User: My target is a bacterial DNA repair ATPase, or possibly one domain of it: MRLMAMALLACALTACSSAYYSTMEKFGFEKRDILVDRVDAARESQTEAQEQFRSALERLDELLDFDGGELEARYNALNEDYQDSKAAAQDVRDRIAAIDDVAQDLFDEWNDELGEYSNDNLRRDSERRLRETERRYASMLQTMQRAADTMQPVLDRLQDNVLYLKHNLNAAAVDAIRGEYQQLRADVDALMANMEKAISDSQQFIDQIRRAQ
My starting minibinder is: SERAREIALFRLAYEMDKLAEKMDRALKQMAMWEKKGGKYMDKYYKNTRLYYAYERAYIINETLYRATAA

The two are predicted to dock like this:
Amino acid sequence: MRLMAMALLACALTACSSAYYSTMEKFGFEKRDILVDRVDAARESQTEAQEQFRSALERLDELLDFDGGELEARYNALNEDYQDSKAAAQDVRDRIAAIDDVAQDLFDEWNDELGEYSNDNLRRDSERRLRETERRYASMLQTMQRAADTMQPVLDRLQDNVLYLKHNLNAAAVDAIRGEYQQLRADVDALMANMEKAISDSQQFIDQIRRAQ
Amino acid sequence: SERAREIALFRLAYEMDKLAEKMDRALKQMAMWEKKGGKYMDKYYKNTRLYYAYERAYIINETLYRATAA
């Protein structure tokens, strides 16, 4: 019974955003609550992605440090972590996309409701809060998007190494890719910094929305 | 009233579904980090703690759901 109700609710999520939000509102869920949940999910996905990208870099470092044994096992570990990193990156992108849909609908609704006030002081205060929330949202979304955009160069470099080693799994191929390690590490470090800022900004946005309630 | 009861049941079901998803993600993370072992066991234990925190919250919501539905 509960699982069937949840399955029907999940199916409704894919039908139409407006119908979904109207249904949720009938049960007391405001767009603000949904926004907070989606930002939190995106923050979690970025934390998980950080851990995957660090693991993938460490696997490459271990592969480059091989001493003649277990190269195939080290390659398999690297390839697995590359695949996990690719999946985590896709999850981050999907979670970010889901945020903006509800955020735009929330801001449109809030803005339209400004015209329904009879108390001009309350209307002006609400408009000020709306514009502040919009600015903070835009800033947070920008840091999330910047982090997401910096994932692709890292994935491309990891893919190149995995593909090259797939067809040339030997000491010469390892030596050939060793020269690129320092640039990859630099790209991963920049990605980690961008993701950390996105995680922090996401948490600050959630906290501000919850405090305003 | 019957309307308030319907709203409460829907909210509890929504929270339970969200918590179940979080539990599933934690389990997948646990399996992945355990497979890697060694220094990655810190990440395994982190996800274990998350899993049980979500499970406790799920059980609370389930208990309230059954009480409200009765």
How does it sit?

Model: Mostly along its first helix. Binder I7, F10, R11 and Y14 gather around a hydrophobic target patch of M24, F27 and F29. Further along, binder K18, K22, R25, K35 and K36 pair with target carboxylates, and W33 lies against target E51 and S55. The second helix adds a few polar contacts. All structures and binding effects here are computational predictions, not measurements.

User: I claim the R25Y+M32H mutant binds better than the starting design. Agree or disagree?

Model: Disagree; it is predicted to bind far worse, with no reliable pose. Binder R25 forms salt bridges with target E48 and D91, which tyrosine cannot do, and M32 rests against target D84. Either mutation could be responsible.

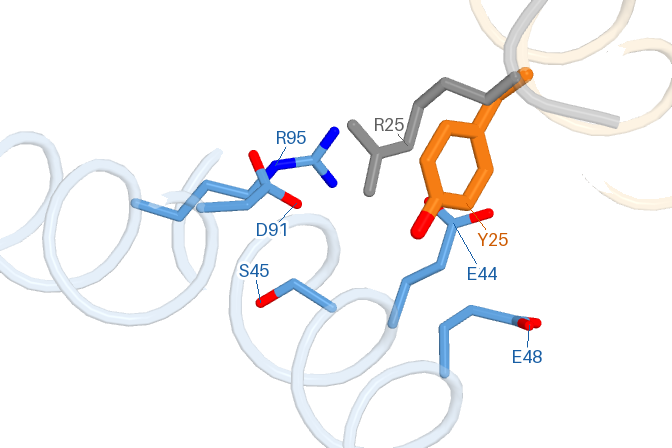
R25Y near target E44, E48, D91 and R95, with the old side chain gray, the new one orange and target residues blue. The close-ups each come from a single predicted structure, whose polar contacts are dashed; a bond that most other predictions lack is treated as absent in the text.

User: Assess whether K43F damages binding.

Model: It doesn't; predicted binding is stable. On the second helix, the lysine only grazes target E51, while phenylalanine packs against it to no evident benefit. The starting design remains the incumbent, our best so far.

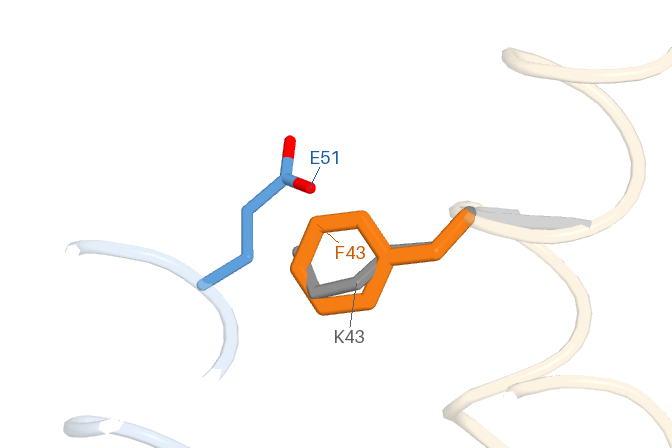
K43F beside target E51.

User: So if I introduce Y40N, does binding go down?

Model: No, it is predicted to go up. Position 40 gives up a hydrogen bond to target E58 and only brushes target S55 and R59. Binder R25 gains a salt bridge to target E44, and binder K36 trades its bond to target S55 for packing against target E80 and D81. The smaller residue may let the helices settle better. This mutant becomes the incumbent.

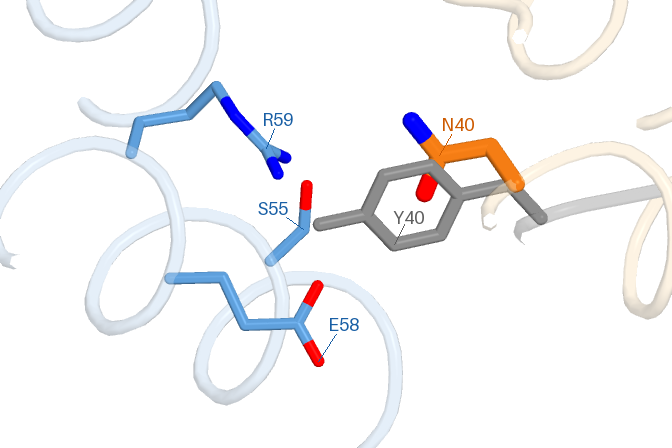
Y40N near target S55, E58 and R59.

User: State how R11L+K35N alters the interaction.

Model: The modelled interaction is greatly diminished, and no dependable pose emerges. Binder R11 hydrogen-bonds to the backbone of target G28 and lies against target F29, while K35 pairs with target E80. Leucine cannot make that hydrogen bond and asparagine has no charge, but their effects aren't separated here.

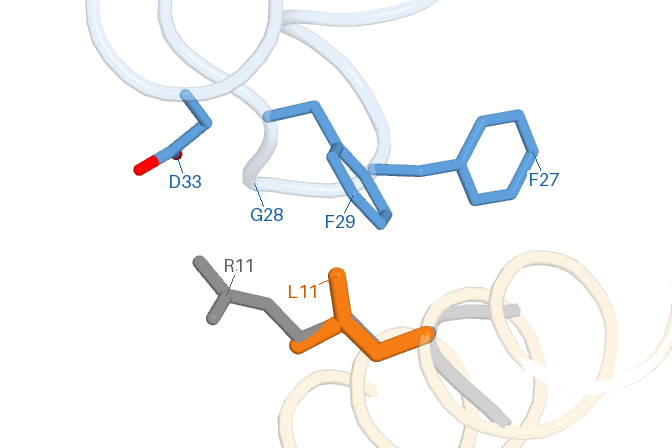
R11L, overlaid on the incumbent's pose, near target F27, G28 and F29.

User: Is R3Q deleterious to binding?

Model: No, it is predicted to be neutral. The arginine's hydrogen bond to the backbone of target K26 goes, and glutamine finds no lasting partner, so that peripheral bond seems dispensable. The incumbent stays.

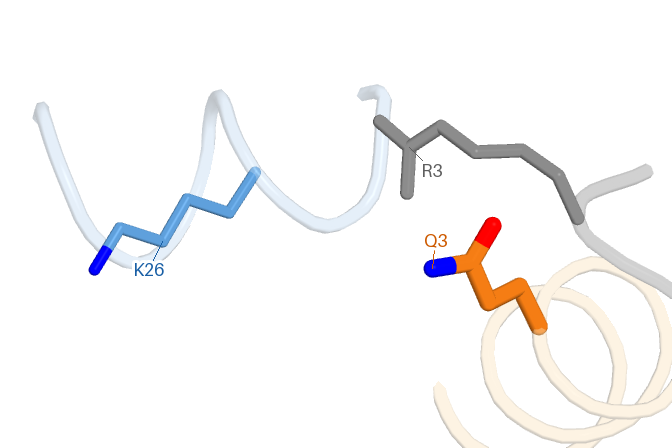
R3Q beside target K26.

User: How would you characterise the impact of I7V+W33M on the bound state?

Model: The computed bound state is severely destabilised, leaving no trustworthy pose. Binder I7 touches target F27, and W33 covers target E51, Q52 and S55. Both replacements are smaller, so packing may suffer at either end of the helix, or both.

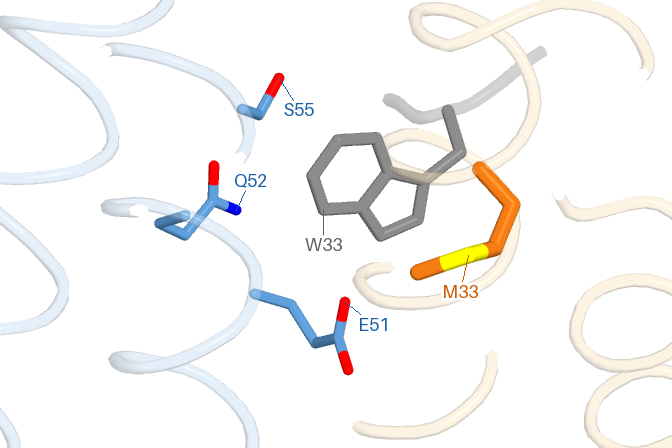
W33M near target E51, Q52 and S55.

User: I claim Y14W binds better than the incumbent. Agree or disagree?

Model: Disagree; the prediction is about equal. Tryptophan keeps the tyrosine's contacts with target M24 and F29 and reaches target L8, but packs against target D37 instead of hydrogen-bonding to it. Binder K36 also loses its packing on target D81. Gains and losses may cancel, and Y14 stays.

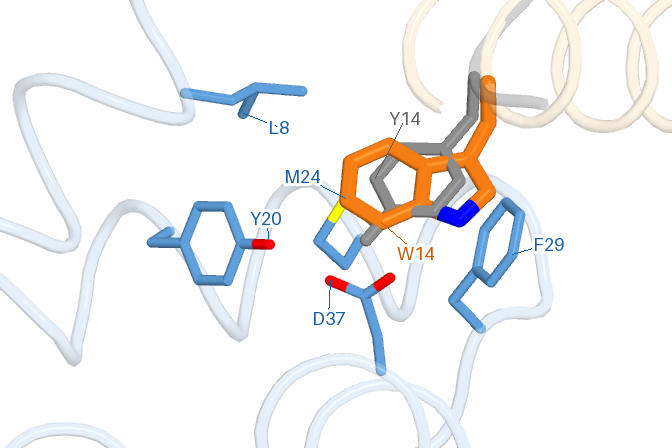
Y14W among target L8, Y20, M24, F29 and D37.

User: Assess whether R3M+Q29V damages binding.

Model: It does; predicted binding suffers. Methionine loses the bond to target K26, while valine still touches target E48, as glutamine does. Binder R25 loses its salt bridges to target E44 and E48, and K36 its packing on target E80. Since R3Q is tolerated, suspicion falls on Q29V, though it isn't tested alone.

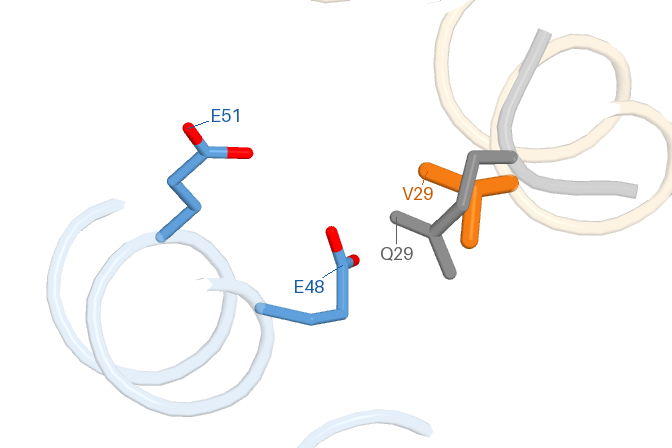
Q29V near target E48 and E51.

User: If I introduce A4T, does binding drop?

Model: No, it holds steady in the prediction. Neither residue makes a persistent target contact from this spot near the binder's N-terminus, and the incumbent keeps A4.

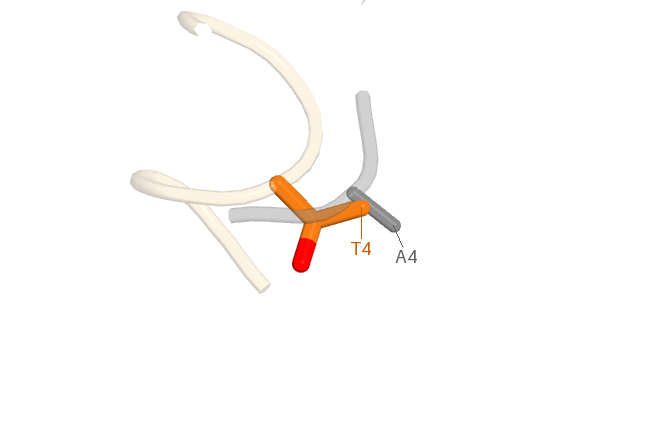
A4T, with no target residue close enough to be drawn.

User: State how N47Y alters the interaction.

Model: The predicted interaction is enhanced. Asparagine on the second helix has no steady partner, whereas tyrosine both packs against target E51 and hydrogen-bonds to it. Its longer reach and hydroxyl plausibly suit that glutamate, outweighing the packing lost between binder K36 and target D81. The incumbent now carries Y40N+N47Y.

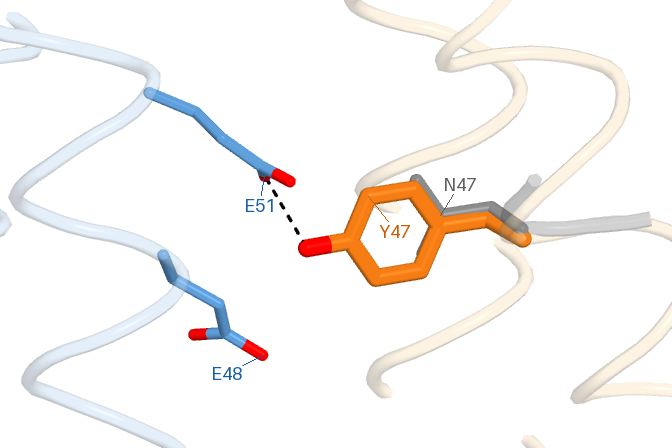
N47Y near target E48 and E51.

User: Is E62Q deleterious?

Model: No, it is computed to be neutral. This second-helix position has no lasting target contact with or without its charge, and the mutation isn't carried forward.

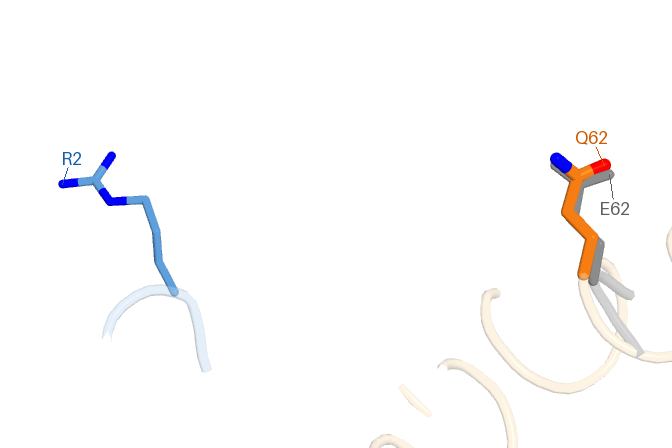
E62Q near target R2.

User: How would you characterise the impact of W33N on the bound state?

Model: The modelled bound state is strongly destabilised. Tryptophan spans target E51, Q52 and S55, while asparagine holds on to none of them. Binder Q29 also loses its contact with target E48, and K36 a hydrogen bond to target Q52. The broad ring probably braces this whole stretch, polar though the surface is.

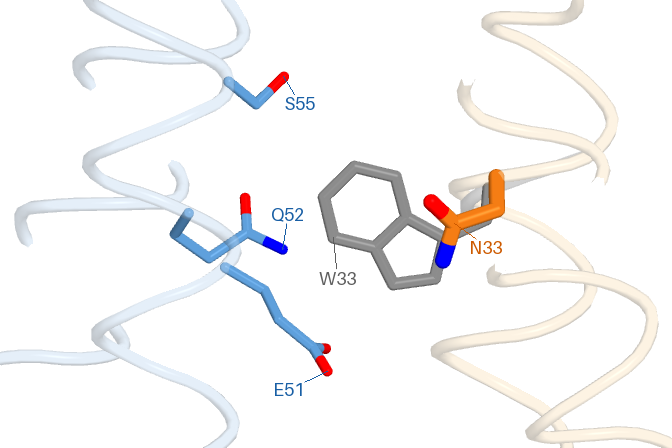
W33N near target E51, Q52 and S55.

User: I claim I7K+F10H beats the incumbent. Agree or disagree?

Model: Disagree; binding is expected to be far worse, and the binder cannot be placed with confidence. Binder I7 meets target F27, and F10 nestles against target M24, F27 and F29. Charged or polar replacements likely suit this greasy patch poorly, though the blame can't be divided.

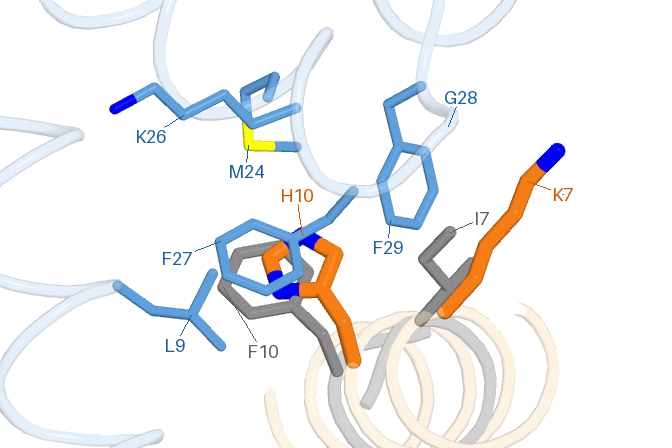
I7K and F10H, overlaid on the incumbent's pose, near target M24, F27 and F29.

User: Assess whether R11V damages binding.

Model: It does; predicted binding suffers badly, with no credible pose. Arginine lays its long side chain against target F29 and donates a hydrogen bond to the backbone of target G28. Valine is short and has no side-chain donor. Together with the mutant containing R11L, this suggests hydrophobicity alone is not enough here.

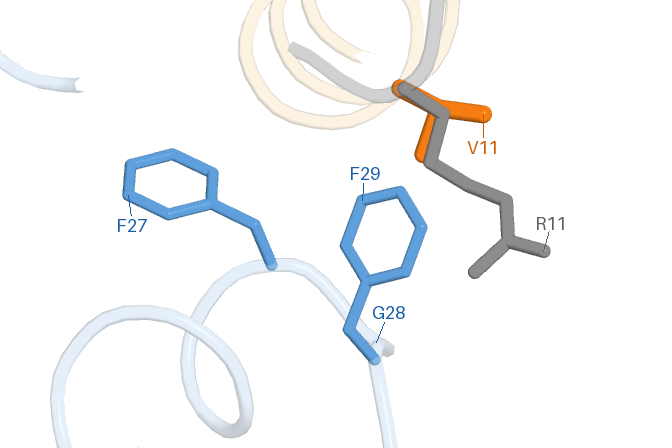
R11V, overlaid on the incumbent's pose, near target F27, G28 and F29.

User: So if I introduce K43Y+Y47N, does binding go down?

Model: Yes, it is predicted to drop. Tyrosine at 43 packs against target E51, as the lysine does in the incumbent, but reverting position 47 removes both its packing and its hydrogen bond to that glutamate. A ring at 43 apparently cannot stand in for Y47, which fits the neutral K43F.

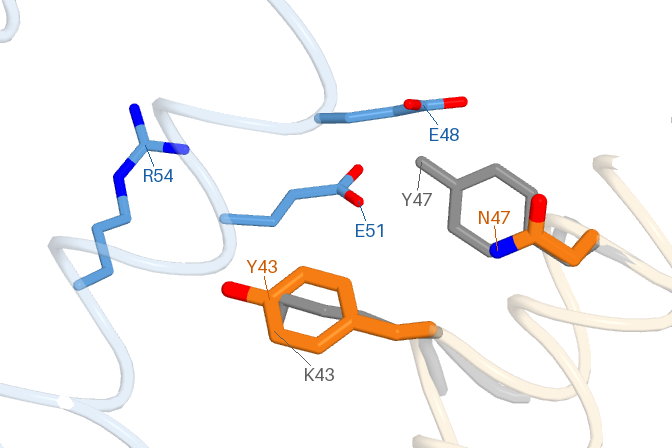
K43Y and Y47N near target E48, E51 and R54.

User: State how R25E alters the interaction.

Model: The computed interaction is sharply diminished, and no convincing pose remains. Binder R25 bridges target E44, E48 and D91, despite the like charge of target R95 nearby. Glutamate would face three acids, so repulsion probably replaces attraction. The mutant containing R25Y also lacks this positive charge and fares similarly.

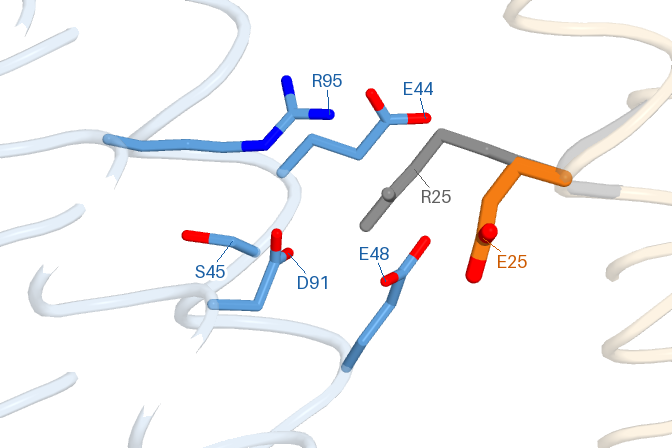
R25E, overlaid on the incumbent's pose, among target E44, E48, D91 and R95.

User: Is D17N+M32K deleterious?

Model: No, it is predicted to be advantageous, and it becomes the incumbent. Binder D17 only skims target L9, whereas asparagine packs against target M6. At 32, lysine turns methionine's packing on target Q52 into a hydrogen bond. Binder E21 loses its salt bridge to target R95, and K36 its bond to target Q52. Both mutations make the binder more positive, which may suit this acidic target face, but neither can be credited alone.

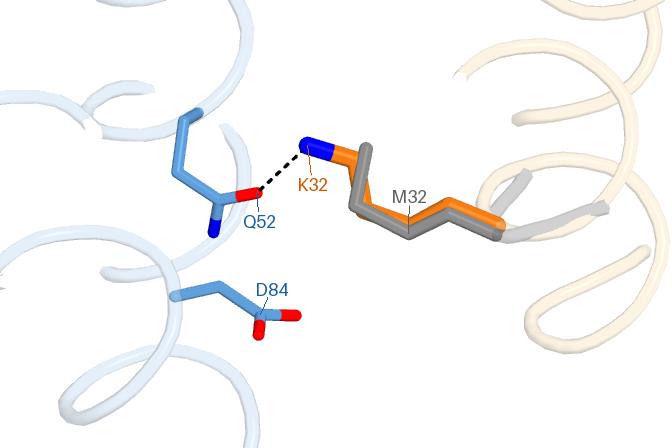
M32K near target Q52 and D84.

User: Which design comes out best overall?

Model: The one carrying D17N+M32K+Y40N+N47Y, which has a confidently modelled interface and is predicted to bind far better than the start: SERAREIALFRLAYEMNKLAEKMDRALKQMAKWEKKGGKNMDKYYKYTRLYYAYERAYIINETLYRATAA

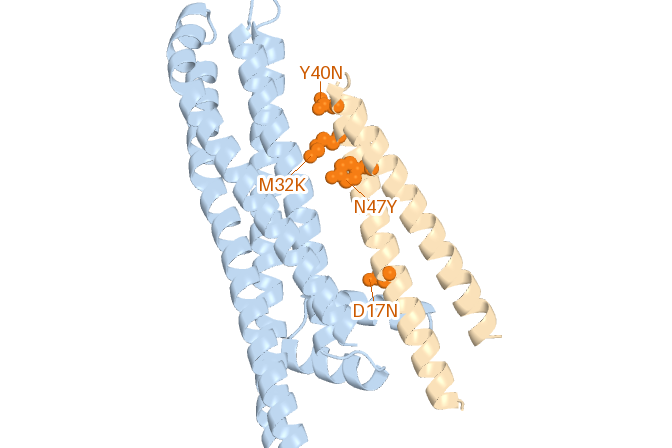
The final complex, with the target pale blue, the binder pale orange and side chains that differ from the start as orange spheres.

User: What does this target want from a binder?

Model: The predictions favor a helix that serves two different surfaces. At the target's M24, F27 and F29 patch, they favor hydrophobic binder residues at 7 and 10, judging from paired mutations, an aromatic at 14, and arginine at 11 to reach the backbone of target G28.

Along the acidic stretch, they favor arginine at binder position 25 between target E44, E48 and D91, and tryptophan at 33 across target E51, Q52 and S55. Binder lysines at 18, 22, 35 and 36 supply further salt bridges, though none is tested alone. Tyrosine at 47, asparagine at 40 and the N17 and K32 pair each improve predicted binding, while binder positions 3, 4, 43 and 62 show some latitude.

The predictions argue against a negative charge at 25, a small polar residue at 33, a short hydrophobic one at 11, and making 7 and 10 polar together.